The target is the YchJ-like middle NTF2-like domain-containing protein from Auritidibacter.

Target sequence: MRVAEQCWIPLLRGERYAPTAEALMRSRYTAFAVADRDYVMRTRASQSRPEQVVLDPRQRYTALRIRDVVAGGSQDETGIVEFIAFSRDTHAGRIIQHERSQFIRQTLDDTPGCWVYLEGEIFEH

Starting nanobody, numbered sequentially along the chain: QVQLVESGGGLVQAEGSLRLSCLVSGDVKNVLAIGWYRQAPGKQREFVARIIFGIILEYADSVRGRFTISKDNSKKTLYLQMGSLQPEDTAVYYCRLKSRDDYWGQGTQVTVSS

Modelled complex:
Amino acid sequence: MRVAEQCWIPLLRGERYAPTAEALMRSRYTAFAVADRDYVMRTRASQSRPEQVVLDPRQRYTALRIRDVVAGGSQDETGIVEFIAFSRDTHAGRIIQHERSQFIRQTLDDTPGCWVYLEGEIFEH
Amino acid sequence: QVQLVESGGGLVQAEGSLRLSCLVSGDVKNVLAIGWYRQAPGKQREFVARIIFGIILEYADSVRGRFTISKDNSKKTLYLQMGSLQPEDTAVYYCRLKSRDDYWGQGTQVTVSS
């Protein structure tokens, strides 16, 4: 998560907001990698936000590949990003997460029109 | 090819009701939103109501509480139930489906007389 971490740190700190659904998805990937629970919760749509999120800081993320993008641009109100995330866990070994995620805009911290994650379809591999 | 065909428009008296339908033909993938827009003479097209990702309903403030959007997936049809109609609701109503592409219907005229 080296290059992506550096590009997305200002978003995690709330200094900037993701300009596209893909940028939001990538910033959330970084948040998972650095175990930033607050960012993961904050960027989840209110309709689907869980009571809490549990992140494993021992899980090492090794690669992220975008498979498809539907809308989600700077002028769009909705978007889909399909990705495959690769990580390793001490006990489970290599982990592959293939998800087709939905994104919408919501007001965050009095800033309207922010991209947030709604929910996704997870595929087996 | 995806096509949208609106129907159900017509002339109705104020305080009346009308139900618009939008038949979606073709194989539709990656639907982000489907909804209704309207354009009154001399005005810009404006948002009325939509269903986002099949679960989130949004309404323009001017129609909230009077209009209900719904869909029947088995009939591939989107509906707009319009109640308490006022002359200000007079417009051409368009169905819109947003996916990888942006699809619009031809529109159906709604005229509300006083």

All structures and outcomes here are computed, so each verdict describes how good an interface looks in prediction and has not been tested experimentally.

## Step 1: N30S

N30S, in the binder's CDR1, outperforms the starting design in silico. Serine lies against target V70 and hydrogen-bonds to target R100, just as asparagine does. Binder I56 picks up a contact with target I104, but nothing at position 30 itself explains the gain. This becomes the working design.

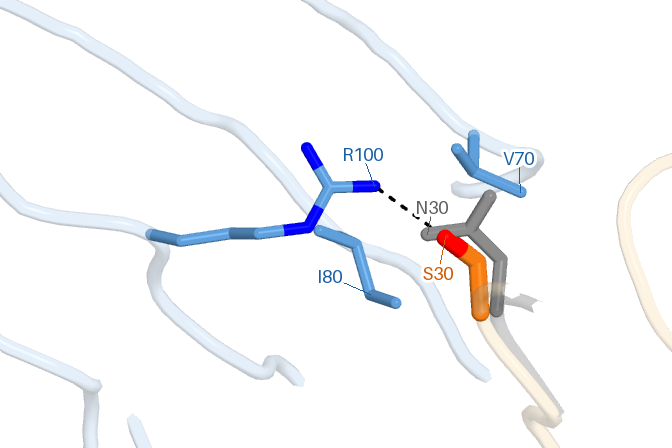
N30S beside target V70, I80 and R100, with the old side chain gray, the new one orange and target residues blue. These views use one predicted model apiece and draw its polar contacts as dashes; some don't hold up in repeat predictions, and the text doesn't count them.

## Step 2: I52F, F53W, S99V

Together, I52F, F53W and S99V underperform badly, leaving no reliable model of the complex. In the working design, binder F53 in CDR2 nestles among target T78, I80, Q102, I104 and L118, while binder I52 and S99 only graze the surface. Tryptophan may be too bulky for that site, though the three replacements cannot be separated.

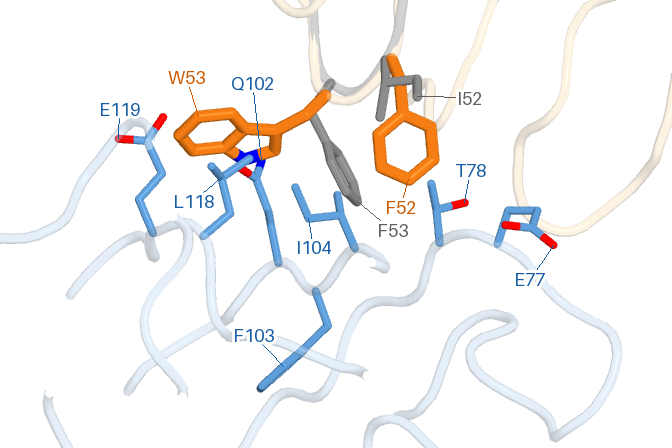
F53W and I52F overlaid on the earlier pose, near target T78, Q102, I104 and L118.

## Step 3: F53V

F53V alone underperforms by a wide margin. The nanobody can no longer be placed on the target with confidence. Valine is hydrophobic but short and branched, so it probably cannot span the patch that the phenyl ring covers.

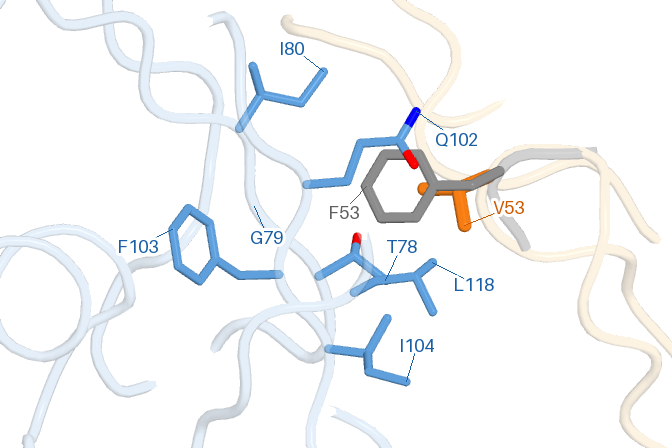
F53V overlaid on the earlier pose, among target T78, I80, Q102, I104 and L118.

## Step 4: S30K, L32R, S99G

The combination of S30K, L32R and S99G severely underperforms in silico, with no dependable pose. Binder L32 normally rests on target T78, G79 and I80. Arginine would bring a charge onto that uncharged patch, and lysine at 30 could repel target R100. Either is a plausible cause, and the glycine may contribute too.

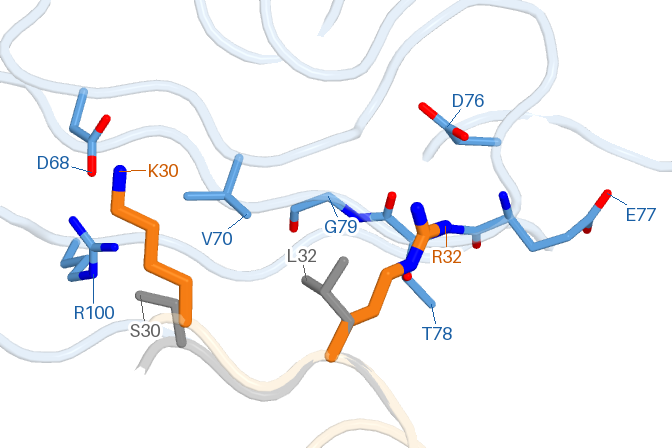
L32R and S30K overlaid on the earlier pose, near target V70, T78, G79 and R100.

## Step 5: S30Y, L32A, D102E

With S30Y, L32A and D102E, the design underperforms heavily, and its position on the target becomes uncertain. Alanine removes most of the packing surface of binder L32, while tyrosine may crowd the space by target V70. Binder D102 has no consistent target contact, which makes the CDR1 replacements the likelier suspects.

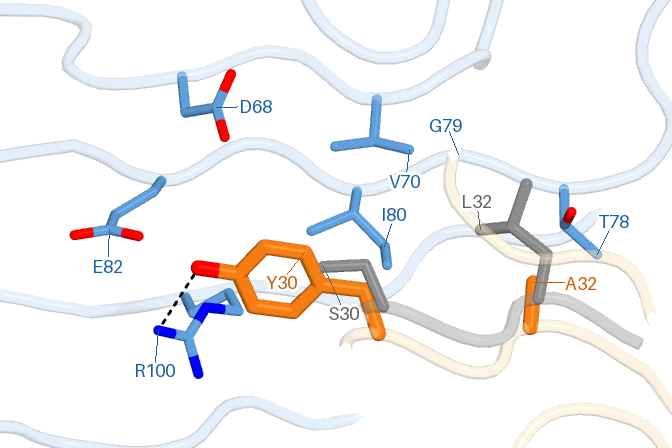
S30Y and L32A with target V70, T78, G79, I80 and R100.

## Step 6: L32W, S99A, R100K

L32W, S99A and R100K greatly underperform as a set, and no trustworthy complex emerges. In the working design, binder R100 in CDR3 forms a salt bridge with target D68 and leans on target V70. Lysine keeps the charge but changes reach and hydrogen-bond geometry, and tryptophan may not fit where binder L32 sits. No single replacement can be blamed.

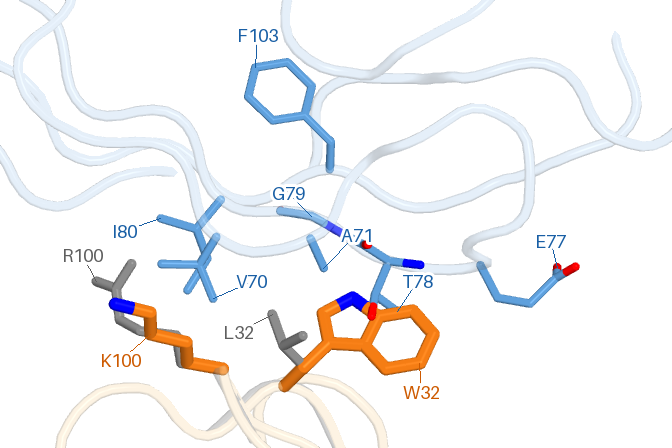
L32W and R100K overlaid on the earlier pose, near target V70, T78, G79 and I80.

## Step 7: S30I

S30I performs about level with the working design. Isoleucine keeps the contact with target V70 but gives up the hydrogen bond to target R100. The positively charged R100 side chains of binder and target also cease to be close. Reduced repulsion or added nonpolar surface may offset the missing bond. Serine stays.

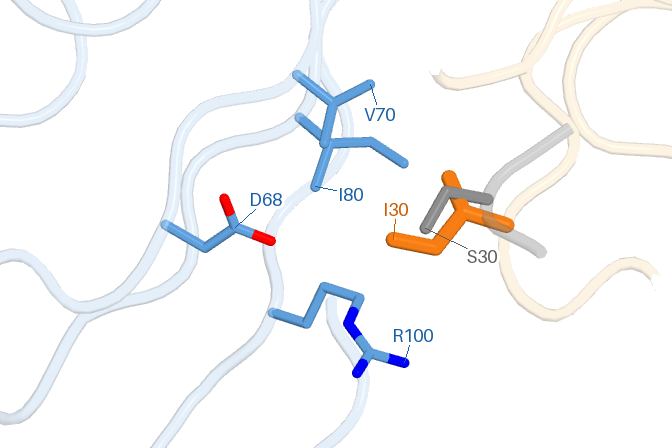
S30I beside target D68, V70, I80 and R100.

## Step 8: S30I, F53L, I56L

Combining S30I with F53L and I56L underperforms in silico. Binder L53 retains most of the ring's partners and adds a backbone hydrogen bond to target Q102, but misses target I104. Binder L56 keeps the same neighbors, I30 trades its position's hydrogen bond for packing against target R100, and L32 loses target T78 and G79. Since S30I alone is neutral, the CDR2 replacements are probably involved.

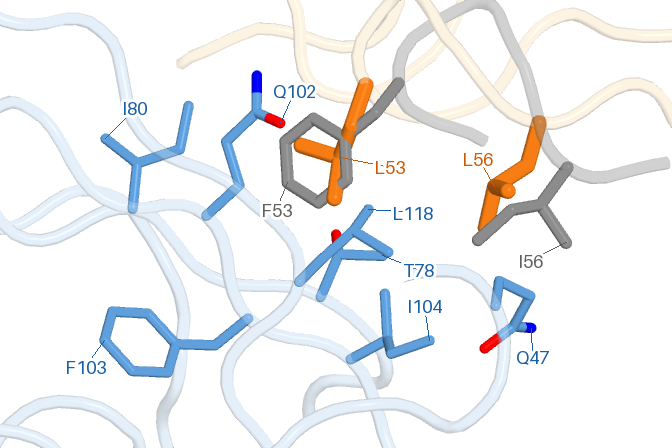
F53L and I56L among target Q47, T78, I80, Q102, I104 and L118.

## Step 9: I55R

I55R outperforms the working design and is carried forward alongside N30S. Isoleucine at this CDR2 position only brushes target L118 and E119, whereas arginine lies along L118 and forms a salt bridge with E119. A long aliphatic stem with a positive tip seems well suited to a hydrophobic residue next to an acid. The gain comes despite binder I56 losing contact with target I104.

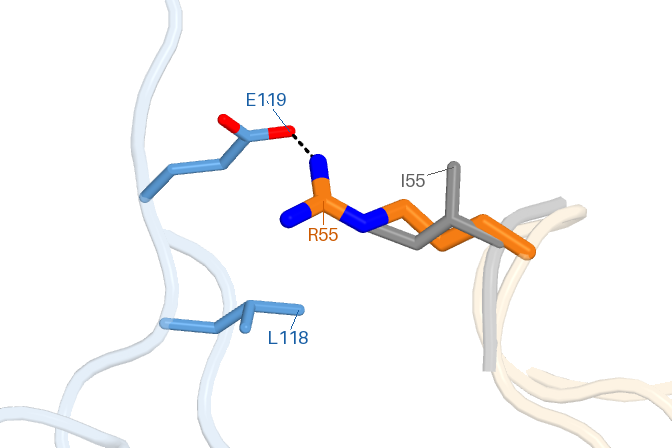
I55R next to target L118 and E119.

## Step 10: L32E, F53A, R55F

The variant carrying L32E, F53A and R55F underperforms drastically and has no convincing docked arrangement. It puts a charge at binder position 32, strips the ring from 53 and removes the partner of target E119. Given step 3, shrinking F53 might be enough by itself.

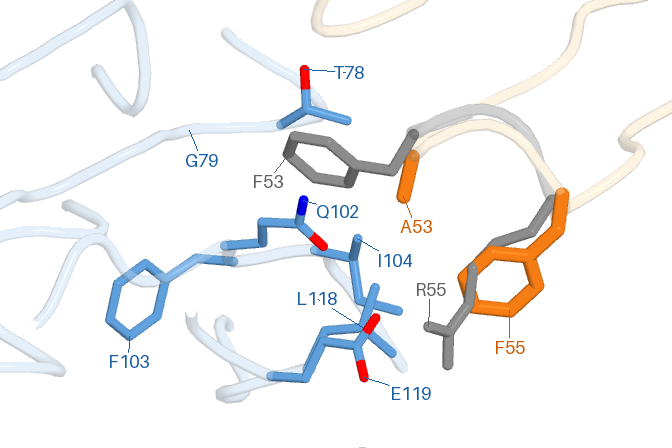
F53A and R55F overlaid on the earlier pose, near target T78, Q102, I104, L118 and E119.

## Step 11: S99E

S99E, in CDR3, underperforms sharply in silico. Both side chains make only glancing contact with target V70, yet the nanobody shifts its pose. The added negative charge or bulk might disturb the loop, but the contacts do not reveal the cause.

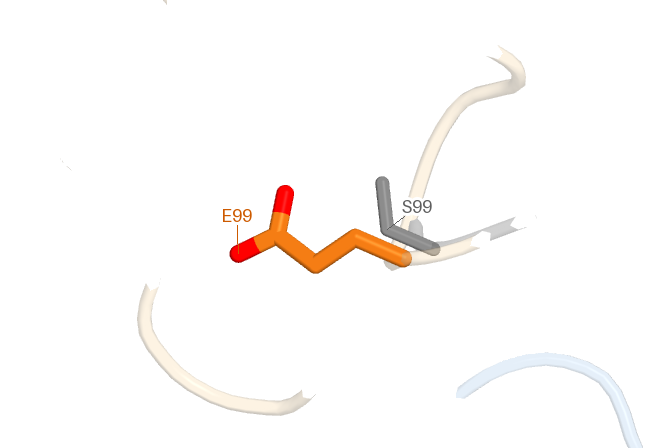
S99E, with no target residue near enough to be drawn.

## Step 12: I56N

After I56N, the design underperforms by a large margin. Binder I56 sits against target Q47 and L118, while asparagine merely skims those residues and target I104. A polar amide is probably a poor cover for this largely hydrophobic surface, which position 56 shares with binder F53.

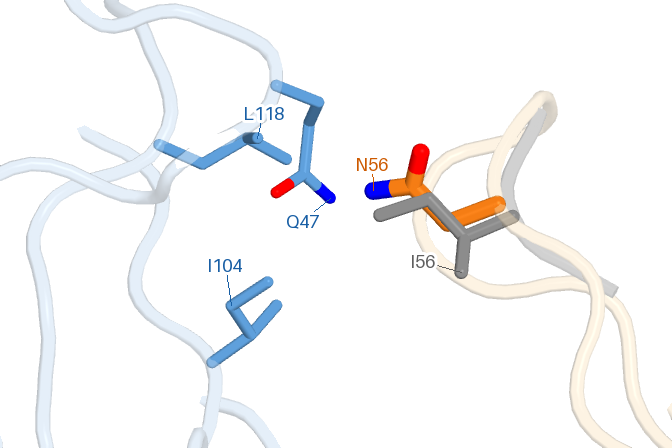
I56N facing target Q47, I104 and L118.

## Step 13: E58K, K98E, S99A

E58K, K98E and S99A jointly outperform the working design, and all three are kept. Binder position 58 has no steady partner before or after, 98 loses its faint contacts with target A71 and D76, and 99 still only grazes target V70. Binder I56 does regain target I104. The benefit may be indirect, perhaps through loop positioning, and cannot be assigned to one replacement.

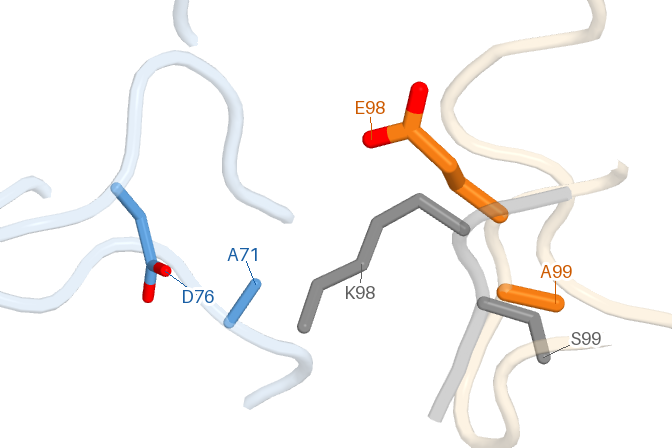
K98E and S99A with target A71 and D76.

## Step 14: R100N

The binder replacement R100N strongly underperforms in silico. Asparagine still meets target V70, but the salt bridge to target D68 disappears, and binder R55 no longer rests on target L118. Removing the positive charge near the target's own R100 does not compensate, suggesting that the bridge is worth more than that repulsion costs.

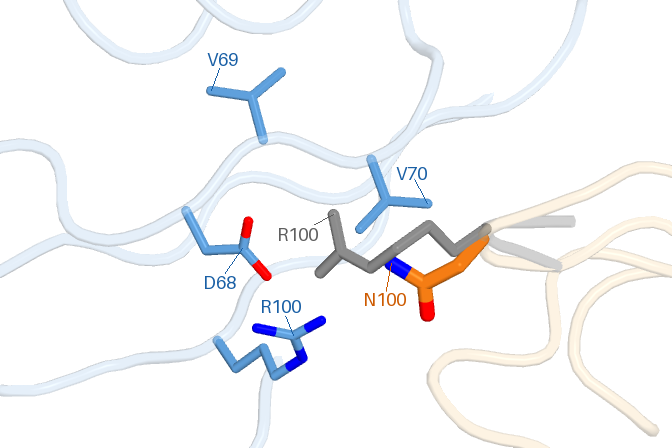
Binder R100N near target D68, V69, V70 and R100.

## Step 15: R55Y

R55Y underperforms the working design. Tyrosine preserves the packing against target L118 but loses the salt bridge to target E119, along with a hydrogen bond that arginine now makes to the backbone of target Q47. Binder I56 also parts from target I104. Arginine's polar contacts therefore appear to matter beyond its packing.

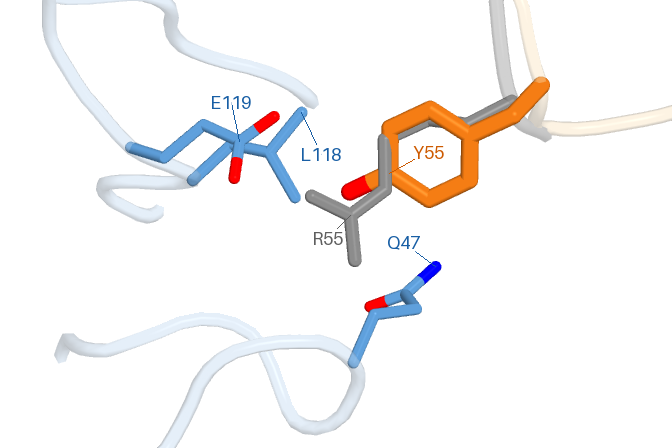
R55Y beside target Q47, L118 and E119.

## Step 16: S30A

With S30A, the design underperforms in silico. As with isoleucine, the contact with target V70 remains, the hydrogen bond to target R100 goes, and the two R100 side chains separate. Isoleucine may make up for the lost bond with a larger nonpolar surface, which alanine lacks. Serine is retained.

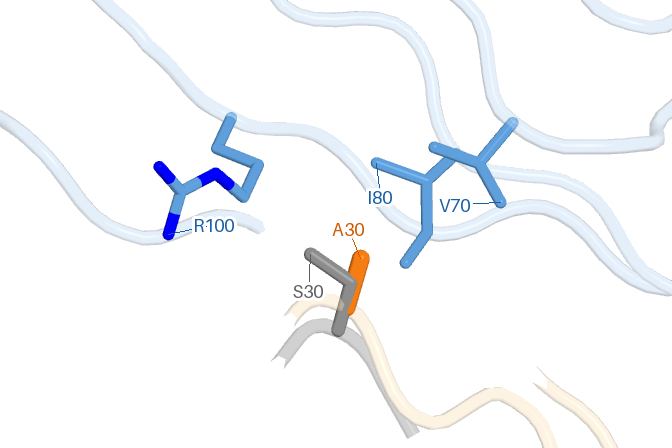
S30A beside target V70, I80 and R100.

## What the predictions favor

The best design is the one from step 13, carrying N30S, I55R, E58K, K98E and S99A. It far outperforms the starting nanobody in silico, and its interface is predicted with moderate confidence.

Final sequence: QVQLVESGGGLVQAEGSLRLSCLVSGDVKSVLAIGWYRQAPGKQREFVARIIFGRILKYADSVRGRFTISKDNSKKTLYLQMGSLQPEDTAVYYCRLEARDDYWGQGTQVTVSS

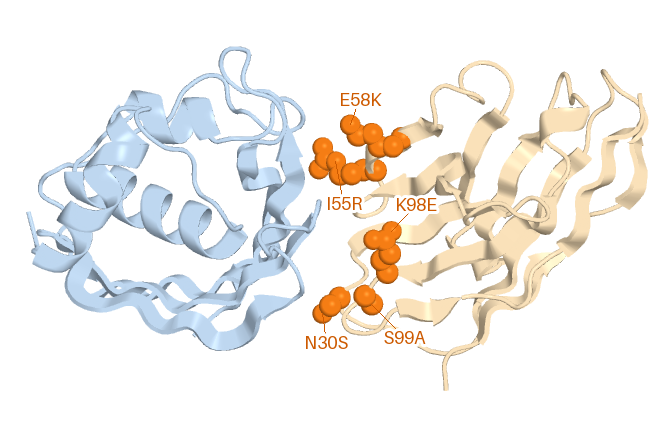
The final complex, with the target pale blue, the binder pale orange and side chains that differ from the start as orange spheres.

The predictions favor a hydrophobic center laid across the target's strands. Binder L32 covers target V70, T78, G79 and I80, binder F53 reaches from target T78 and I80 to Q102, I104 and L118, and binder I56 adds to the cover on I104 and L118. Single replacements support phenylalanine at 53 and a nonpolar side chain at 56, while the case for leucine at 32 rests on its contacts and on combined changes.

Around that center, the models favor arginines facing the target's acids: binder R100 with target D68, and binder R55 with target E119. Binder R50 also pairs with target E77 in the final model, though no step tests it. At binder position 30, serine and isoleucine do comparably well, ahead of asparagine and alanine.

For predicted binding, the changes to avoid are shrinking binder F53, making I56 polar, replacing R55 or R100 with a neutral residue, and placing glutamate at 99, where even a marginal contact position can shift the pose.